The target is a bacterial pyridoxamine 5'-phosphate oxidase, or possibly one domain of it. The site considered here spans several β-strands, their neighbouring loops and an adjacent helical region. All structures and outcomes are computed, and none has been checked by experiment.

Target sequence: MTQEQILQFINSNPACHLATVEGDQPRVRGMLAYRADSSGLIFHTGKAKALAKQILLNKHVEVCFNSPDTQIRVAGLAEIVEDLDLKKEIVEARPFMKPWIEKHGYDLFIVFRLTQCQAAVWTMATNFEPTRYQKIC

Starting sequence of the 69-residue minibinder: SVEEILQELVESGEMTEELAEKQLELAEENDISLSEYEKTKNGATLVLADENGIFHAFTSAGSFEVEIL

In silico complex, binder last:
């Protein structure tokens, strides 16, 4: 798959599982990616969540996206994005967040971006081949 | 409603009838009320809150809980 096809796959399959590190302990949870493009993968999470502290202390993360026959893993570096206009854009695109923001304000959540992304594509056709990572952003 | 959203996606060709039936079945089994929708270019991912406020992502590969914030 090309870089463009991988980014399109992610935008078409935004529900995923994001792995972070807490000391020596892997942590993982279900997440909803916001956008993937050549500048990185955009995510949001609550400011008070353990995830937020974990990426501040260790920015190495990996995320797994799935379709019925394809799995794409993306390894990258999580960096906090301080951009109120982006927060507003996200809430407009995801209106189920509006009641939380109206009550608690935009400081309720953070936005982070995965950069230096390396992607590995899995299908049943390649199950017995070594995992291959390629740069996508 | 979930049914109306799924039907619209099927009519536009963005979702198969089979997948739409699967998504509706999962929504009913989990007693999920419609509070949010997210549409994607090559497959619908529906994000629905249940009566306890837990968000579920319904995808072409299955469903699971997601942390929004």
């Amino acid at each position: 798959m090309t870089q463009e096809q991988i980014l399109q796959f992610i935008n078409s399959n935004p529900a995923c599982h994001l792995a972070t590190v807490e000391g020596d302990q892997p942590r993982v949870r279900g997440m909803l990616a916001y956008r993937a493009d050549s500048s990185g993968l955009i995510f949001h999470t609550g400011k008070a969540k353990a995830l937020a502290k974990q990426i501040l202390l260790n920015k190495h993360v990996e995320v797994c996206f799935n379709s019925p026959d394809t799995q794409i893993r993306v390894a990258g570096l999580a960096e906090i994005v301080e951009d109120l206009d982006l927060k507003k854009e996200i809430v407009e695109a995801r209106p189920f967040m509006k009641p939380w923001i109206e009550k608690h304000g935009y400081d309720l959540f953070i936005v982070f971006r995965l950069t230096q992304c390396q992607a590995a594509v899995w299908t049943m056709a390649t199950n017995f081949e070594p995992t291959r990572y390629q740069k996508i952003c | 409603s979930v049914e109306e959203i799924l039907q619209e996606l099927v009519e536009s060709g963005e979702m198969t009838e089979e997948l739409a039936e699967k998504q509706l079945e999962l929504a009913e089994e989990n007693d999920i009320s419609l509070s949010e929708y997210e549409k994607t270019k090559n497959g619908a991912t529906l994000v629905l809150a249940d009566e306890n406020g837990i968000f579920h992502a319904f995808t072409s590969a299955g469903s699971f809980e997601v942390e929004i914030l």

The starting design, which cannot be placed reliably on the target, is the first incumbent. Each candidate mutates the incumbent and is compared with it.

The first candidate combines S35M, A57F and F64V, in the binder's first, third and fourth strands, with L69W at its C-terminus. The old residues have no assignable contacts. The candidate is predicted to be a worse binder. Its position also remains uncertain, so no single mutation can be blamed.

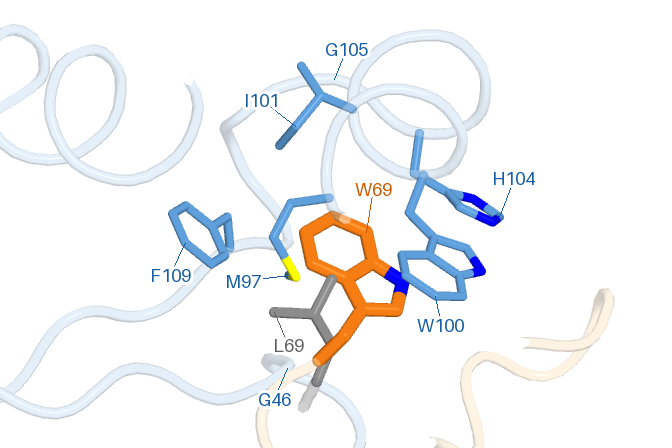
L69W near target Met97, Trp100 and Phe109, with the old side chain gray, the new one orange and target residues blue. The close-ups each come from a single predicted structure, whose polar contacts are dashed; the discussion ignores those that don't recur across predictions.

F64R alone replaces the fourth-strand aromatic ring, whose partners are unknown, with a flexible cation. Predicted affinity is compromised. No reliable pose emerges, although the loss of a hydrophobic face is a plausible cause.

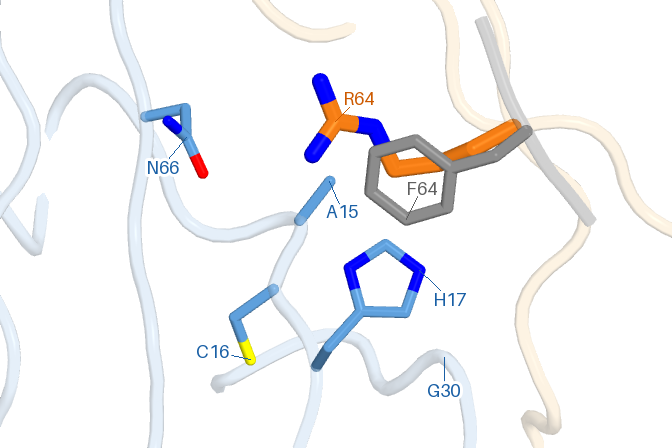
F64R near target Ala15, Cys16, His17 and Gly30.

F55L exchanges a third-strand ring, likewise without defined contacts, for a smaller aliphatic group. The candidate roughly matches the incumbent in the prediction and is not retained. Since neither design docks convincingly, the tie says little about this position.

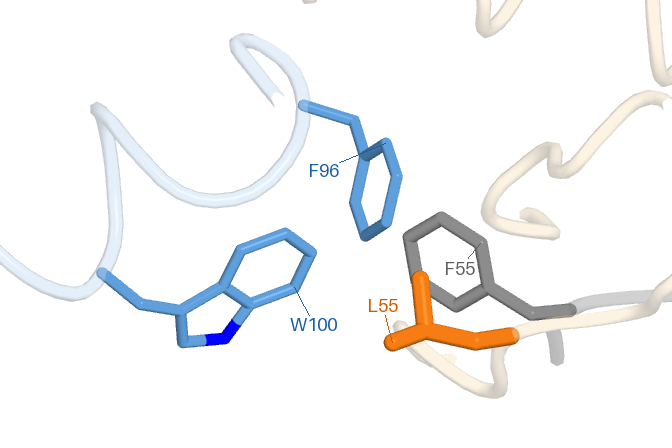
F55L near target Phe96 and Trp100.

The next candidate joins three loop mutations, E14N, I32L and V66I, to S35A in the first strand, all at positions with no established partners. It is predicted to bind better and becomes the incumbent. A defined pose now appears, with binder Ala35 against target Phe96 and binder Ile66 across target Gly30, Met31 and Leu32. Binder Asn14 and Leu32 make no persistent contact. Added nonpolar surface at positions 35 and 66 may help, but the four effects cannot be separated.

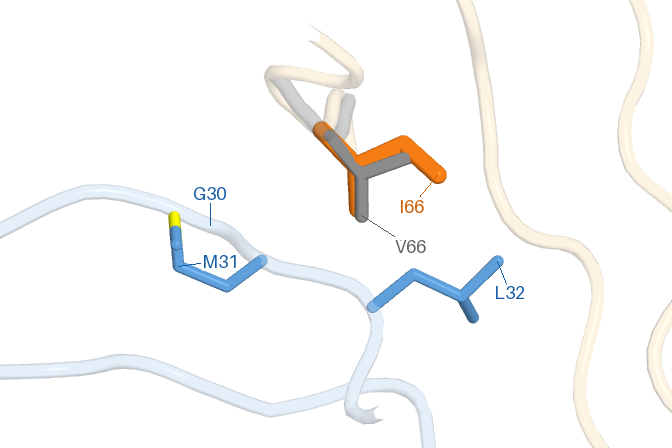
V66I beside target Gly30, Met31 and Leu32.

E67N alters a binder loop residue that rests on target Arg29, hydrogen-bonds backbone to backbone with Gly30 and forms a salt bridge with Lys49. Predicted affinity is essentially unaltered, and the incumbent stays. Asn67 keeps the Arg29 and Gly30 interactions, touches Lys49 without the ion pair and adds a backbone hydrogen bond to target Thr45. Elsewhere, binder Glu38 pairs with target Arg94, while binder Ile68 leaves target Met97 and Trp100. The gains and losses may cancel.

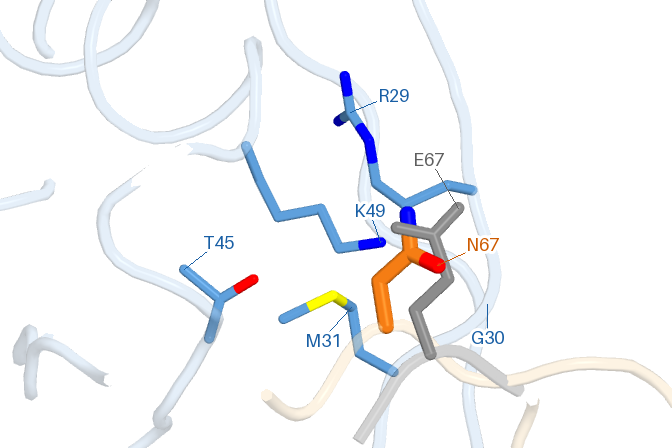
E67N with target Arg29, Gly30, Thr45 and Lys49.

I66L moves the branch point of the loop side chain lying on target Gly30, Met31 and Leu32. The candidate is predicted to outperform the incumbent and replaces it. Leu66 touches only Met31, but binder Val47 reaches target Phe96 and binder Phe64 reaches target Gly30. Binder Glu67 trades its salt bridge for a backbone hydrogen bond to target Thr45, and binder Ile68 loses Met97 and Trp100. These mixed changes do not clearly explain the gain.

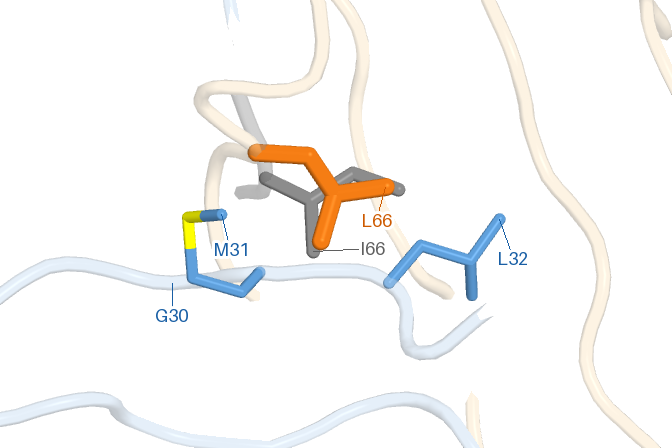
I66L beside target Gly30, Met31 and Leu32.

E36Q removes the charge from a first-strand residue that leans on target Phe96. The result is predicted to be a far better binder and is carried forward. Gln36 keeps that contact and hydrogen-bonds to the backbone of target Ala93, probably because an amide can donate to a carbonyl whereas a carboxylate cannot. Binder Glu38 also pairs with target Arg94, binder Thr40 hydrogen-bonds to target Ser12, and binder Leu69 reaches target Leu108, although some contacts with target Leu32, His44 and Thr45 lapse.

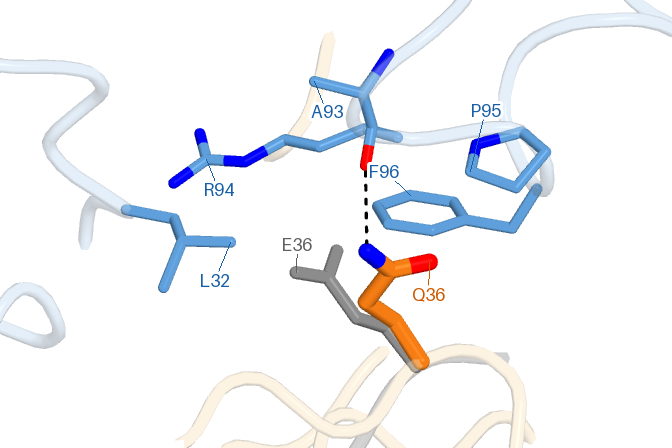
E36Q with target Ala93, Arg94 and Phe96.

L66V shortens the binder loop residue that now contacts target Met31 and Leu32. Affinity is predicted to fall, so Leu66 remains. Valine touches Gly30 and Met31 but no longer Leu32, suggesting that it is too small to fill this nonpolar patch.

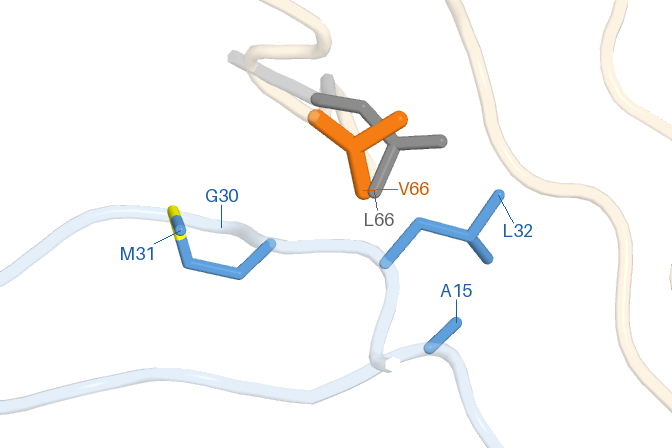
L66V beside target Gly30, Met31 and Leu32.

A35M, E38M, A61G and L66K are made together. In the first strand, Ala35 touches target Phe96 and Glu38 pairs with Arg94; in the loops, Ala61 meets target Asn66 and Ser67, and Leu66 meets Met31 and Leu32. The candidate is predicted to underperform the incumbent by a wide margin. It no longer has a dependable pose. Crowding at position 35, a missing salt bridge, a looser loop and a charge against hydrophobic residues could each contribute.

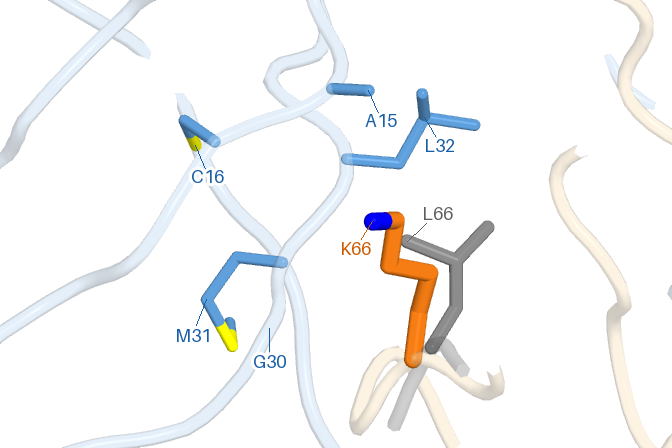
L66K near target Gly30, Met31 and Leu32.

Q36R lengthens and charges the strand residue that bonds to the target's Ala93 backbone and touches Phe96. The candidate is predicted to bind far worse. Arg36 retains both interactions, so the contacts do not account for the drop. A bulky cation may be unwelcome so near target Arg94.

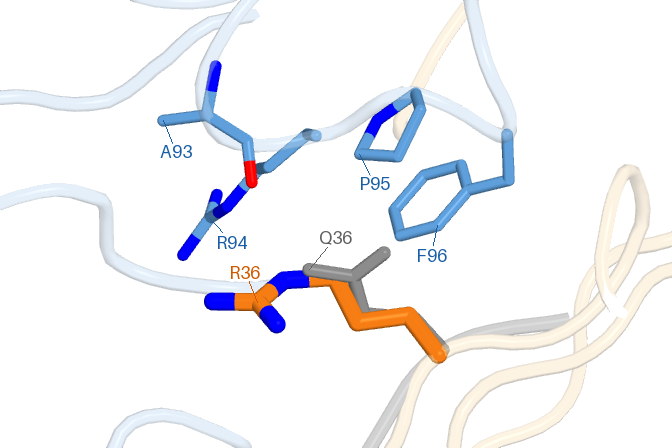
Q36R with target Ala93, Arg94 and Phe96.

Another candidate combines A35D, E38D, F55P and A61T. Strand residues Ala35 and Phe55 touch target Phe96, with Phe55 also on Trp100; Glu38 pairs with Arg94, and loop residue Ala61 meets Asn66 and Ser67. Predicted affinity is severely compromised. Neither aspartate holds a contact, Pro55 keeps only Phe96, and Thr61 shifts to target Ser67 and Pro68. The hydrogen bonds from binder Gln36 and Thr40 vanish as well. Proline in a strand and a charge facing an aromatic ring are both suspects, though neither is isolated.

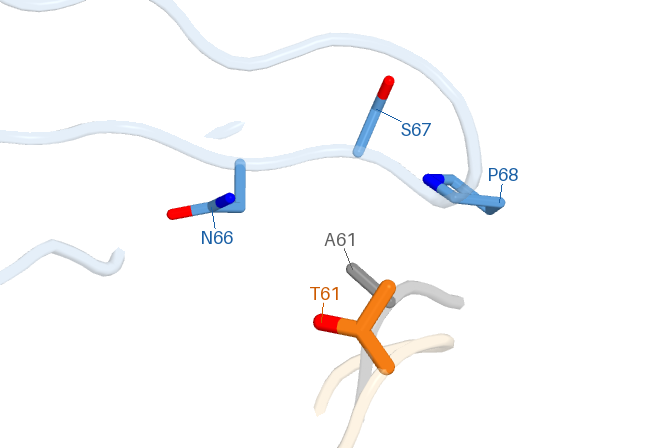
A61T with target Asn66, Ser67 and Pro68.

E38D next accompanies A44R, F55M and S60N. Besides Glu38, paired with target Arg94, and Phe55, on Phe96 and Trp100, these alter second-strand Ala44, which grazes Ser12, and loop residue Ser60, which touches Pro68. The candidate is predicted to fall far short of the incumbent. Arg44, Met55 and Asn60 keep the same partners, but Asp38 loses Arg94, plausibly for lack of reach. Binder Thr40 also leaves target Ser12, and binder Ile68 leaves target Leu32. The individual contributions are unresolved.

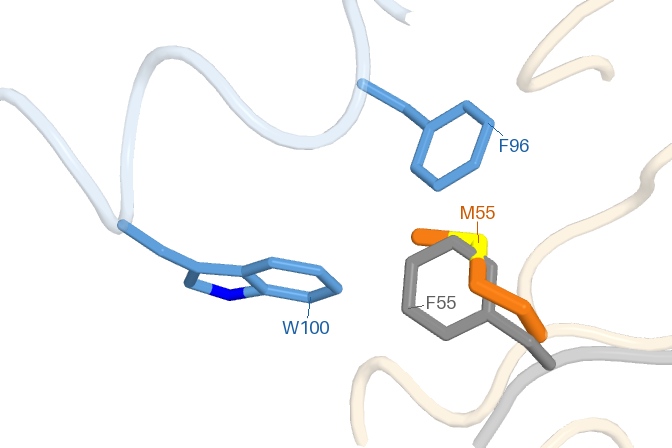
F55M against target Phe96 and Trp100.

L66I returns isoleucine to the loop position where leucine touches target Met31 and Leu32. The candidate is predicted to be a better binder and becomes the incumbent. Ile66 covers Gly30 as well as both earlier partners, while binder Val47 loses target Phe96. This reverses the earlier preference for leucine. The two backgrounds differ only by E36Q, so the best shape here may depend on how the first strand is seated.

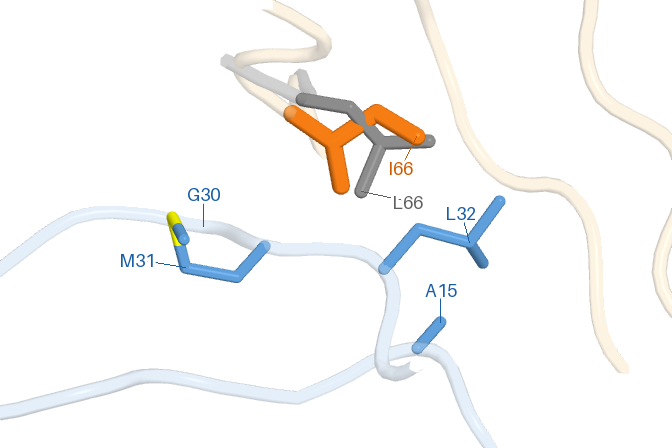
L66I beside target Gly30, Met31 and Leu32.

E38S, F64Y, E67L and L69R are introduced together. Glu38 pairs with target Arg94, and Phe64 covers Ala15, Cys16, His17 and Gly30. Glu67 engages Arg29, Gly30 and Lys49, while Leu69 lies among Met97, Trp100, Leu108 and Phe109 and makes a backbone hydrogen bond to Lys49. Predicted affinity drops sharply. The candidate cannot be placed with confidence. Removing two salt bridges and putting a cation into a hydrophobic cluster are likely liabilities, and the tyrosine cannot be judged separately.

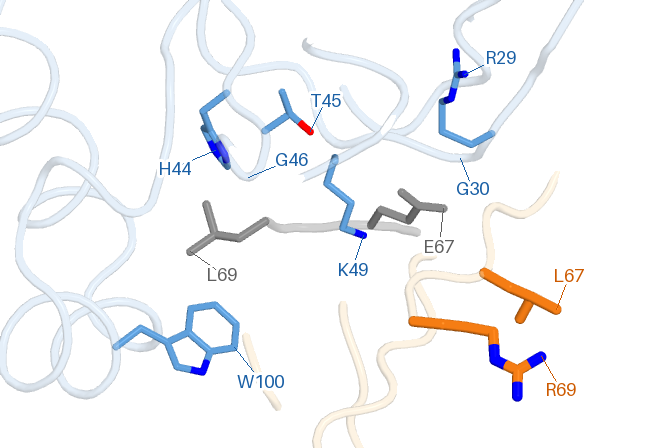
L69R and E67L, overlaid on the earlier design's pose, near target Arg29, Gly30, Lys49 and Trp100.

S60K puts a long cation at the binder loop position that touches target Pro68. The candidate is predicted to rank far below the incumbent. Lys60 still meets Pro68, but binder Glu38 loses target Arg94 and binder Thr40 loses target Ser12. New contacts with target Leu32 and Lys49 apparently do not compensate. The larger residue may shift the binder enough to disturb its first strand.

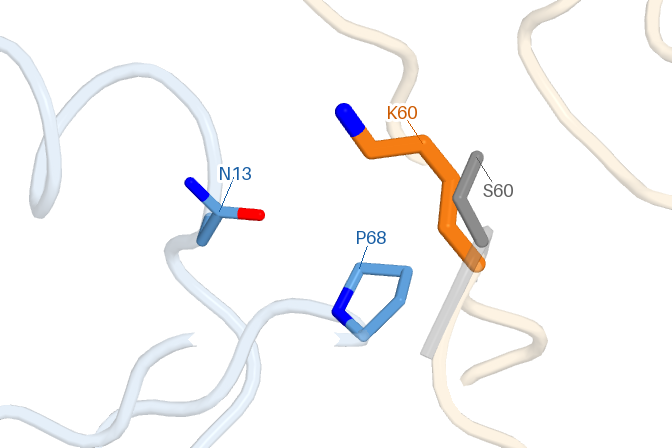
S60K near target Asn13 and Pro68.

Q23I changes a residue in the binder's second helix that has no lasting contact with the target. The candidate is predicted to bind much worse. Ile23 also stays clear of the target, yet binder Phe55, Ala61 and Ile66 lose target Trp100, Pro68 and Leu32, respectively, while contacts form with target His44 and Thr45. The effect is presumably indirect, perhaps because a β-branched residue suits the helix poorly.

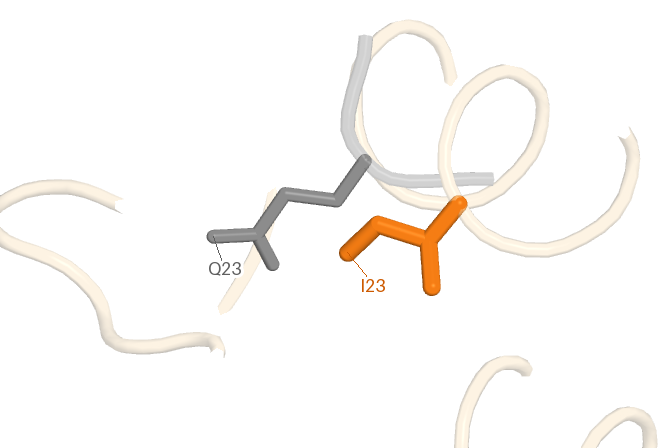
Q23I, with no target residue close enough to be drawn.

F55M, now alone, replaces the third-strand ring that rests on target Phe96 and Trp100. Predicted affinity is greatly compromised. Met55 reaches both residues, and the only contact lost is between binder Ala61 and target Pro68. A flexible thioether probably complements this aromatic pair less well than a flat, rigid ring.

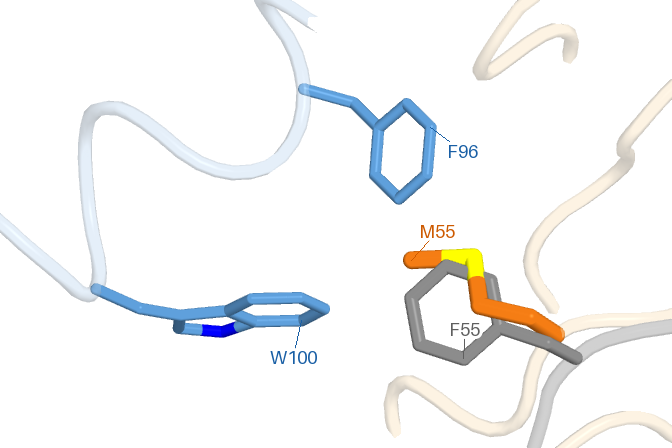
F55M against target Phe96 and Trp100.

E67D shortens the acidic loop residue that touches target Arg29, bonds to the Gly30 backbone and pairs with Lys49. The candidate is predicted to roughly match the incumbent, which is kept. Asp67 preserves these interactions and adds a backbone hydrogen bond to target Thr45. Elsewhere, contacts are gained with target Phe96 and His44 and lost with Met97 and Trp100. Together with E67N, this suggests that backbone pairing matters more here than side-chain length or charge.

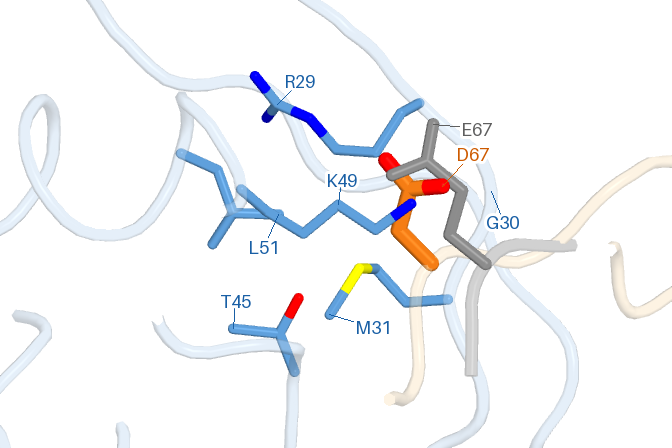
E67D with target Arg29, Gly30, Thr45 and Lys49.

The best design overall carries E14N, I32L, S35A, E36Q and V66I. It is predicted to bind far better than the start, through a confidently modelled interface.

Final sequence: SVEEILQELVESGNMTEELAEKQLELAEENDLSLAQYEKTKNGATLVLADENGIFHAFTSAGSFEIEIL

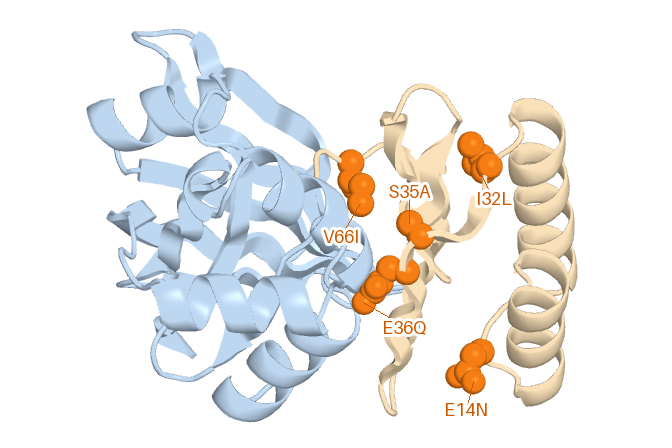
The final complex, with the target pale blue, the binder pale orange and side chains that differ from the start as orange spheres.

For this target, the predictions favor nonpolar coverage of two patches. On the helical patch, binder Ala35 and Phe55 meet target Phe96, and Phe55, Ile68 and Leu69 meet Trp100, with Leu69 extending to Leu108 and Phe109. Position 55 does much better with phenylalanine than with methionine. On the target's strands, binder Phe64 covers Ala15 to His17, and position 66 needs an aliphatic group larger than valine over Gly30 to Leu32, with isoleucine preferred once Gln36 is present.

Among polar contacts, the clearest predicted preference is for a neutral amide at binder position 36, bonded to the target's Ala93 backbone. The favored design also pairs binder Glu38 with target Arg94 and binder Thr40 with target Ser12, and keeps small residues at positions 60 and 61 near target Pro68. Binder position 67 accepts glutamate, aspartate or asparagine, each retaining the backbone bond to target Gly30. The predictions disfavor long cations at positions 36, 60 and 64 and isoleucine at helical position 23. Charges at positions 35, 66 and 69, proline at 55 and a shortened acid at 38 also appear best avoided, although they are tested only in combination.